# Mutating a minibinder against an HTH hxlR-type domain-containing protein

The target is a bacterial HTH hxlR-type domain-containing protein.

Target sequence: MVNEAADDSEICCPSRLVLDRIGDKWSVLIVLNLGDGPKRFSELRGVLHHVTPKVLTYTLRGMERDGLLTRTVFAEVPPRVEYELTPLGHSLRPVMEPITTWAEEHVDEVLSLRKAHDTRSADEFAG

Starting binder: SNFSKSELRELKSRLESKQDELEILLEPNLESEENDEEEERKYIQKMDATQSMLQVIRRRLAA

Co-folded model of the target and the binder:
Amino acid sequence: MVNEAADDSEICCPSRLVLDRIGDKWSVLIVLNLGDGPKRFSELRGVLHHVTPKVLTYTLRGMERDGLLTRTVFAEVPPRVEYELTPLGHSLRPVMEPITTWAEEHVDEVLSLRKAHDTRSADEFAG
Amino acid sequence: SNFSKSELRELKSRLESKQDELEILLEPNLESEENDEEEERKYIQKMDATQSMLQVIRRRLAA
Repeated sequence: MVNEAADDSEICCPSRLVLDRIGDKWSVLIVLNLGDGPKRFSELRGVLHHVTPKVLTYTLRGMERDGLLTRTVFAEVPPRVEYELTPLGHSLRPVMEPITTWAEEHVDEVLSLRKAHDTRSADEFAG
Repeated sequence: SNFSKSELRELKSRLESKQDELEILLEPNLESEENDEEEERKYIQKMDATQSMLQVIRRRLAA
């Protein structure tokens, strides 16, 4: 029986936390964009096209909870907030970079194959 | 009639700080079981308006 392994509801796999982070596009983009130093919330929103403030806030708080970045609030009026990778966050970059490199190297091919697929479907019904 | 680059940098700095302040104000909804959707929506609207102004200013400073 395919269900002889532990029930999904009972499986607690610590590495799944990390895999979920690697698979989250906003977390990947944040790690890559913080690689050259700290950034403010508005700077991250500026490079993360179409991210909403709620999604960005949730993602940053989750990454902070996971120890991948720190949030520093400078006591100014009004306050200044900066996000910066921790050493652990920096160590994640070499893991994420090959994934993004693959995506960048193959995006034109993927888009071309998608267009060919969509064109074949349209031509089959036009005829 | 255009703003100088120094005036644009000052406005950018003020709007960046405003966005940070709004993000701090949004945070309590993440830590509370009670969620005020009207207050959350109000902060998000202000954050989106602030970001739109920042994008225009950043584009002008890059030109």

All structures and binding effects described here are computed predictions, not laboratory measurements.

## 1. Mutant Q55D

Q: Would Q55D make the starting binder better?

A: Probably, yes. Predicted binding improves, making this the best design so far. In the binder's second helix, glutamine and aspartate alike only graze target Gly46, while binder Glu23 loses its salt bridge to target Arg71. These contacts do not explain the gain.

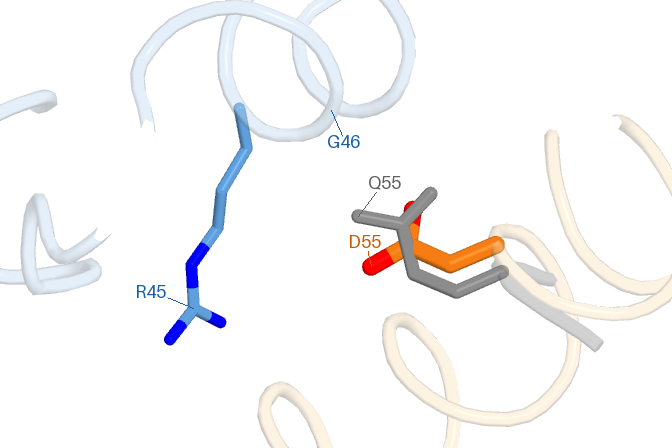
Q55D near target Arg45 and Gly46, with the old side chain gray, the new one orange and target residues blue. Each close-up shows one of several predicted models, with close polar atoms joined by dashes; the text counts only contacts that most of the models share.

## 2. Mutant F3L, R14K, E27T

Q: Do F3L, R14K and E27T give better affinity than the best design so far?

A: Yes, predicted affinity rises, and all three are kept. Binder positions 3 and 14 make no lasting target contact. In the first helix, Thr27 still rests against target Arg61 but gives up the glutamate's salt bridge to Arg71, which pairs with binder Glu23 again. Ending competition between two glutamates may help, though no mutation is tested alone.

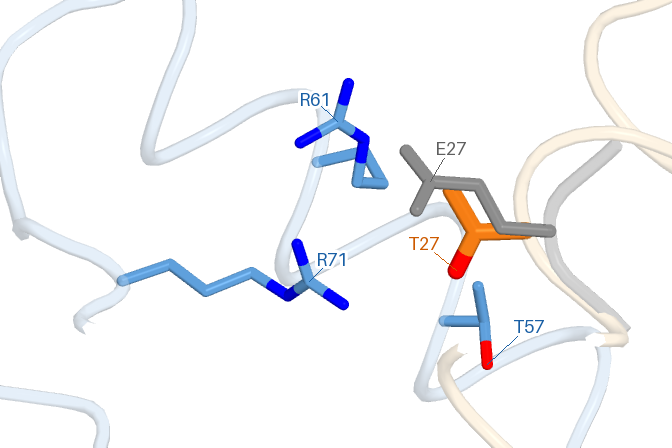
E27T with target Thr57, Arg61 and Arg71.

## 3. Mutant D48Y

Q: Which binds more strongly, D48Y or the best design so far?

A: The best design so far, by a wide predicted margin. In the second helix, Asp48 forms a salt bridge with target Arg45. Tyrosine instead leans on target Pro53, which loses its contact with binder Ile44. The ring seems a poor exchange for a polar link to arginine.

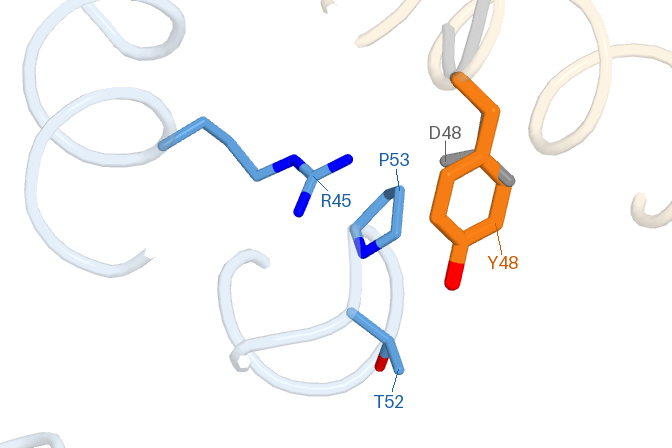
D48Y with target Arg45, Thr52 and Pro53.

## 4. Mutant K18R, L26F, E33G

Q: Would K18R, L26F and E33G count as affinity-maturing mutations?

A: No, predicted affinity stays about flat, so they are dropped. Leu26, in the first helix, touches target Pro53, and phenylalanine also reaches Lys54 and Thr57. Binder Thr27 picks up Thr57 too, while positions 18 and 33 remain unengaged. The broader contact brings no evident benefit.

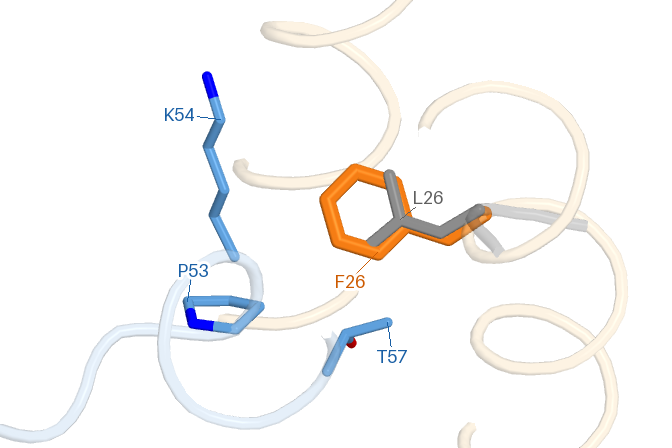
L26F with target Pro53, Lys54 and Thr57.

## 5. Mutant I24L

Q: Does I24L reduce how well the binder holds the target?

A: No, the modelled hold is essentially unaffected. Ile24, in the first helix, lies against target Pro79 and Val81, whereas leucine reaches only Val81. That Pro79 contact appears dispensable, but with nothing gained, isoleucine stays.

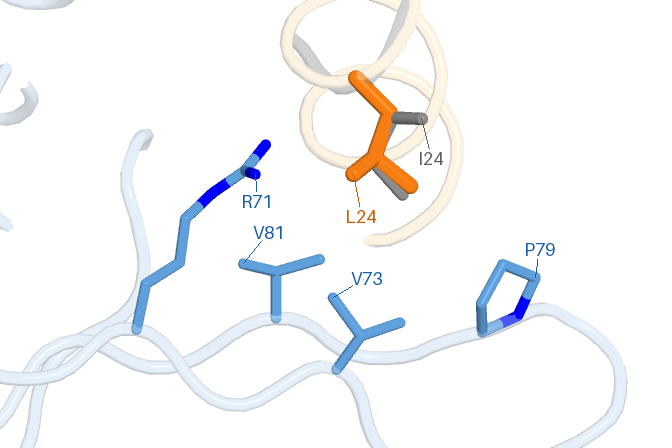
I24L with target Arg71, Val73, Pro79 and Val81.

## 6. Mutant D20I

Q: Would D20I improve the binder?

A: Probably not; predicted binding is far worse. Asp20, in the first helix, forms a salt bridge with target Arg40 and sits against Val81, hydrogen bonding to its backbone. Isoleucine's side chain can make neither polar bond, which probably explains the loss, although the mutant cannot be placed reliably on the target.

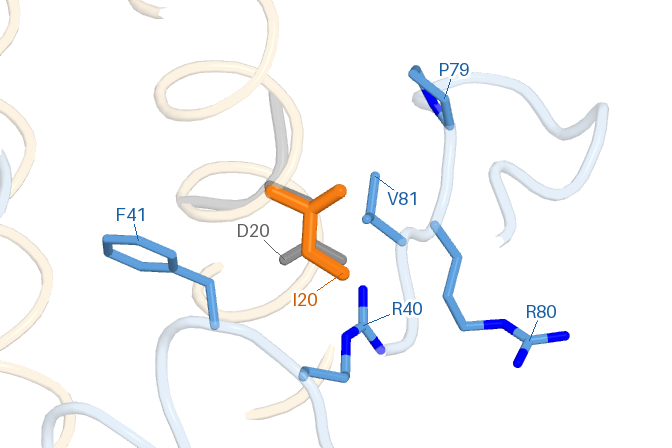
D20I overlaid on the earlier design's pose, near target Arg40, Phe41 and Val81.

## 7. Mutant D20Y, E23K, L30R

Q: Do D20Y, E23K and L30R give better affinity than the best design so far?

A: No, predicted affinity is far poorer, and the binding geometry is uncertain. Besides Asp20, the first helix loses Glu23, which engages target Phe41, Arg71 and Tyr83, and Leu30, which lies against target Lys54, Thr57 and Tyr58. Adding positive charge opposite this basic surface plausibly compounds those losses.

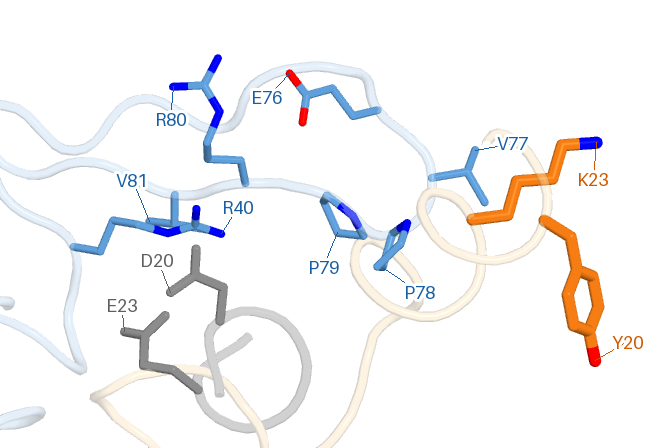
D20Y and E23K overlaid on the earlier design's pose, near target Arg40, Pro79 and Val81.

## 8. Mutant S17A, L26Y, Q45A

Q: How does the mutant with S17A, L26Y and Q45A rank against the best design so far?

A: They look equivalent in predicted binding, so nothing is adopted. In the first helix, Ala17 keeps target Pro78 but loses serine's hydrogen bond to Arg40, while Tyr26 adds target Lys54 to Pro53. Binder position 45 has no lasting partner. Elsewhere, packing is gained at target Thr57 and lost by binder Glu40 and Ile44. These effects may be small or may cancel.

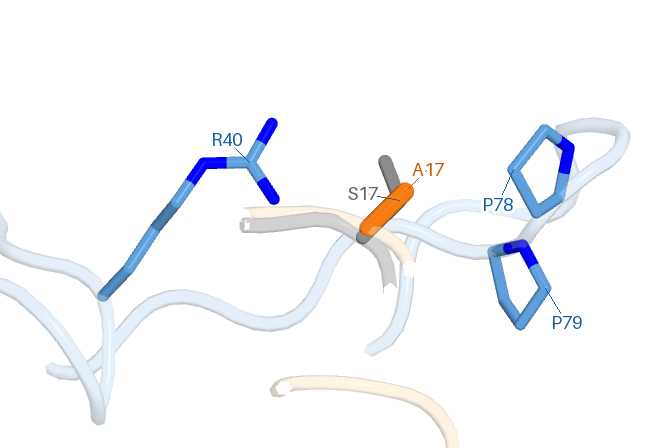
S17A with target Arg40, Pro78 and Pro79.

## 9. Mutant L30K, E33T, I44A

Q: Would L30K, E33T and I44A mature affinity?

A: No, they erode predicted affinity. Lys30 abandons leucine's contacts with target Lys54, Thr57 and Tyr58, and the small Ala44, in the second helix, scarcely reaches target Pro53. Binder loop position 33 stays unengaged, while Glu31 loses its salt bridge to target Arg61. Reduced hydrophobic packing is a likely contributor.

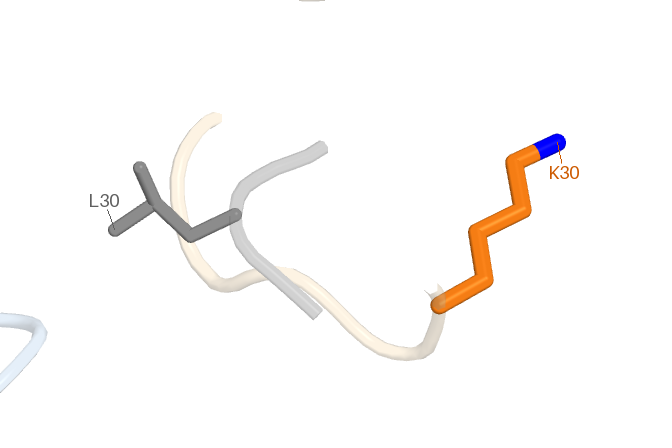
L30K, with the old binder overlaid on the new pose and no target residue near enough to draw.

## 10. Mutant L30Y, M47E, Q51E, L54H

Q: Do L30Y, M47E, Q51E and L54H loosen the binder's hold?

A: Yes, the predicted hold is greatly reduced, and no dependable bound arrangement emerges. Leu30 is replaced along with three second-helix residues: Met47 covers target Phe41 and Pro53, Gln51 hydrogen bonds to the backbone of target Ser42, and Leu54 just brushes that serine. A charge at methionine's hydrophobic site could be costly, but the effects cannot be separated.

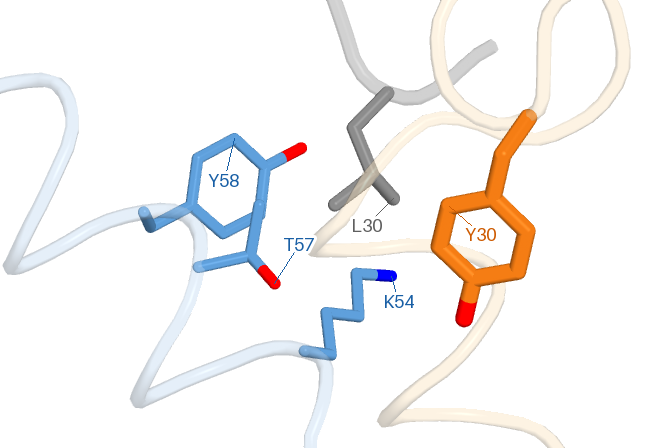
L30Y overlaid on the earlier design's pose, near target Lys54, Thr57 and Tyr58.

## 11. Mutant E23D, L30R, E33A, R58I

Q: Would E23D, L30R, E33A and R58I make a better binder?

A: Probably not; it looks far worse in the prediction. The shorter Asp23 still bonds to target Arg71 and Tyr83 but leaves Phe41. Arg30 loses leucine's packing, and Ile58, in the second helix, loses arginine's hydrogen bonds to target Ser42. Binder position 33 remains unengaged. New hydrogen bonds elsewhere, to target Tyr58 and Arg61, apparently cannot compensate.

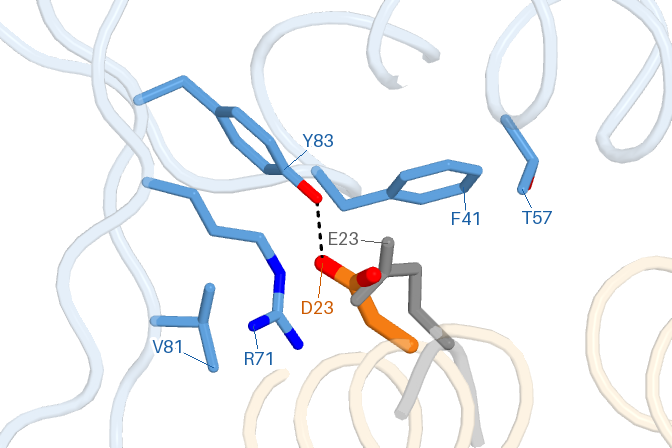
E23D with target Phe41, Arg71 and Tyr83.

## 12. Mutant K5R, T27V, D48N, I57A

Q: Do K5R, T27V, D48N and I57A raise affinity above the best design so far?

A: Yes, predicted affinity improves, and all four carry forward. Val27 replaces threonine's hydroxyl with a methyl group, perhaps suiting the nonpolar stem of target Arg61, which both residues touch. Asn48 turns the salt bridge with target Arg45 into a hydrogen bond, suggesting that charge is optional there. Binder positions 5 and 57 have no lasting partners, and no single mutation can take the credit.

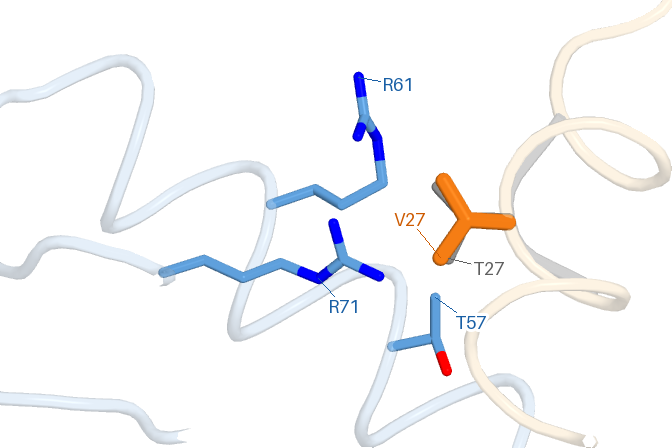
T27V with target Thr57, Arg61 and Arg71.

## 13. Mutant E16W, E40R, I44M, L54A

Q: Which binds more strongly, the mutant with E16W, E40R, I44M and L54A or the best design so far?

A: The best design so far is predicted to bind much more strongly, and the mutant's placement is unresolved. Binder Glu16 and Glu40 pair with target Arg40 and Lys54, respectively. Removing both acids, and reversing one charge, may matter more than altering Ile44 beside target Pro53 or Leu54 near target Ser42.

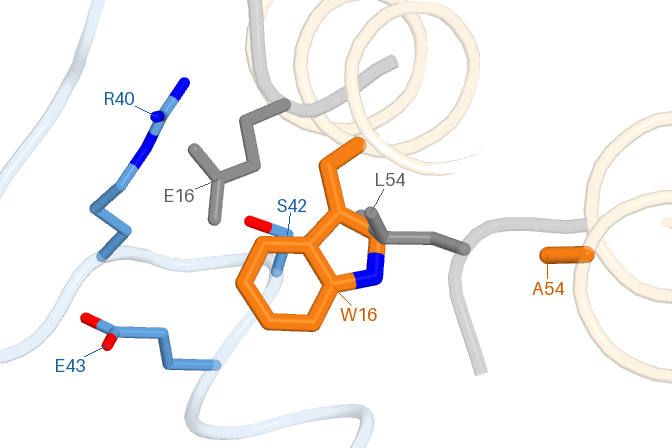
E16W and L54A with target Arg40, Ser42 and Glu43.

## 14. Mutant E16P, D20E, E31R, Q51E

Q: Are E16P, D20E, E31R and Q51E affinity-maturing mutations?

A: No, predicted affinity falls sharply, with no trustworthy picture of the complex. The original residues bond to target Arg40, Val81, Arg61 and Ser42. Proline may distort the first helix, Glu20 may be too long for aspartate's site, and Arg31 could repel target Arg61. Glu51 also lacks glutamine's hydrogen-bond donor.

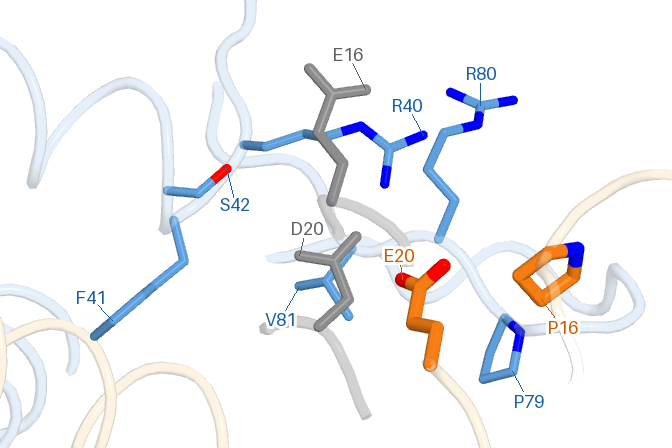
D20E and E16P overlaid on the earlier design's pose, near target Arg40, Ser42 and Val81.

## 15. Mutant E16T, D20K, E31Y

Q: Do E16T, D20K and E31Y weaken the hold on the target?

A: Yes, the modelled hold is far weaker, and where the mutant sits is unclear. The first helix loses both acids that pair with target Arg40 and the one that pairs with Arg61. Binder Lys20 probably adds repulsion.

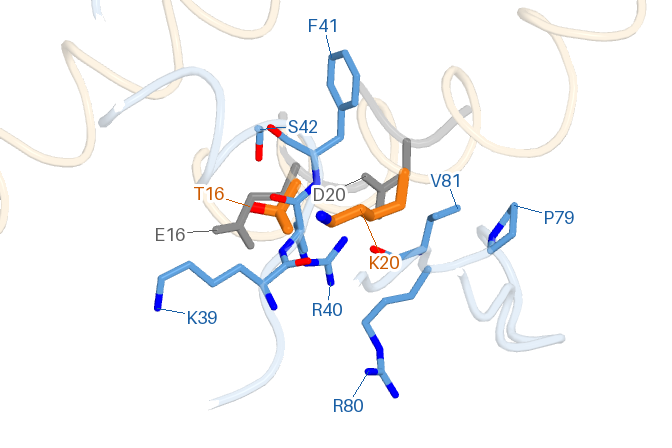
D20K and E16T overlaid on the earlier design's pose, near target Lys39, Arg40 and Val81.

## 16. Mutant S17G, E21G, E23F

Q: Would S17G, E21G and E23F make the binder better?

A: Probably not; computed binding is far worse. Phe23 touches target Phe41, Thr57, Val81 and Tyr83, but sacrifices glutamate's salt bridge to Arg71 and hydrogen bond to Tyr83. The glycines only skim the target loop at Pro78 and Pro79, where binder Ser17 and Glu21 otherwise rest, and may also destabilize the first helix.

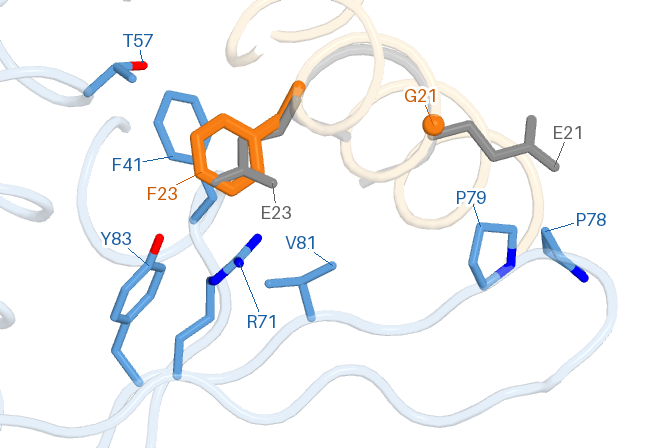
E23F and E21G with target Phe41, Arg71, Pro79 and Tyr83.

## What this target wants from a binder

The best design overall is mutant 12, predicted to bind far better than the start, with a confidently modelled interface. It carries F3L, K5R, R14K, E27V, D48N, Q55D and I57A.

Final binder: SNLSRSELRELKSKLESKQDELEILLVPNLESEENDEEEERKYIQKMNATQSMLDVARRRLAA

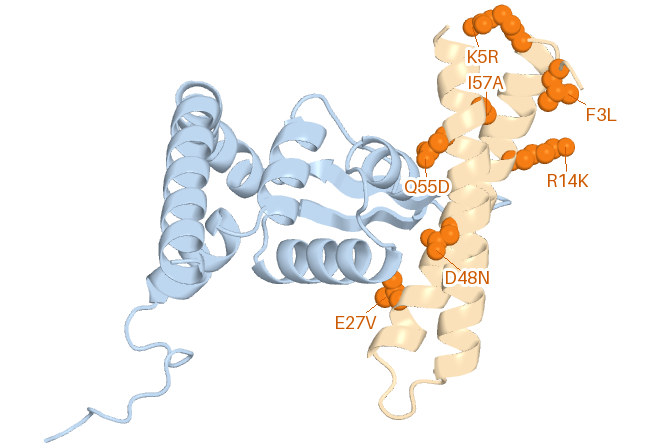
The final complex, with the target pale blue, the binder pale orange and side chains that differ from the start as orange spheres.

The predictions favor acids facing the target's basic residues. The clearest case is binder Asp20, which bonds to target Arg40 and the Val81 backbone. Combined mutations also support keeping binder Glu16, Glu23, Glu31 and Glu40 opposite target Arg40, Arg71, Arg61 and Lys54, respectively.

Around these, the favored design sets hydrophobic Leu30 against target Thr57 and Tyr58, and Ile44 and Met47 against target Pro53, while binder Gln51 and Arg58 hydrogen bond to target Ser42. Binder position 24 accepts isoleucine or leucine, position 27 suits compact threonine or valine, and position 48 suits a small polar partner for target Arg45. Aspartate is favored at binder position 55 for unclear reasons.

The predictions argue against replacing Asp20, putting tyrosine at 48, placing positive charge at 30, or trading the binder's salt bridges for aromatic bulk.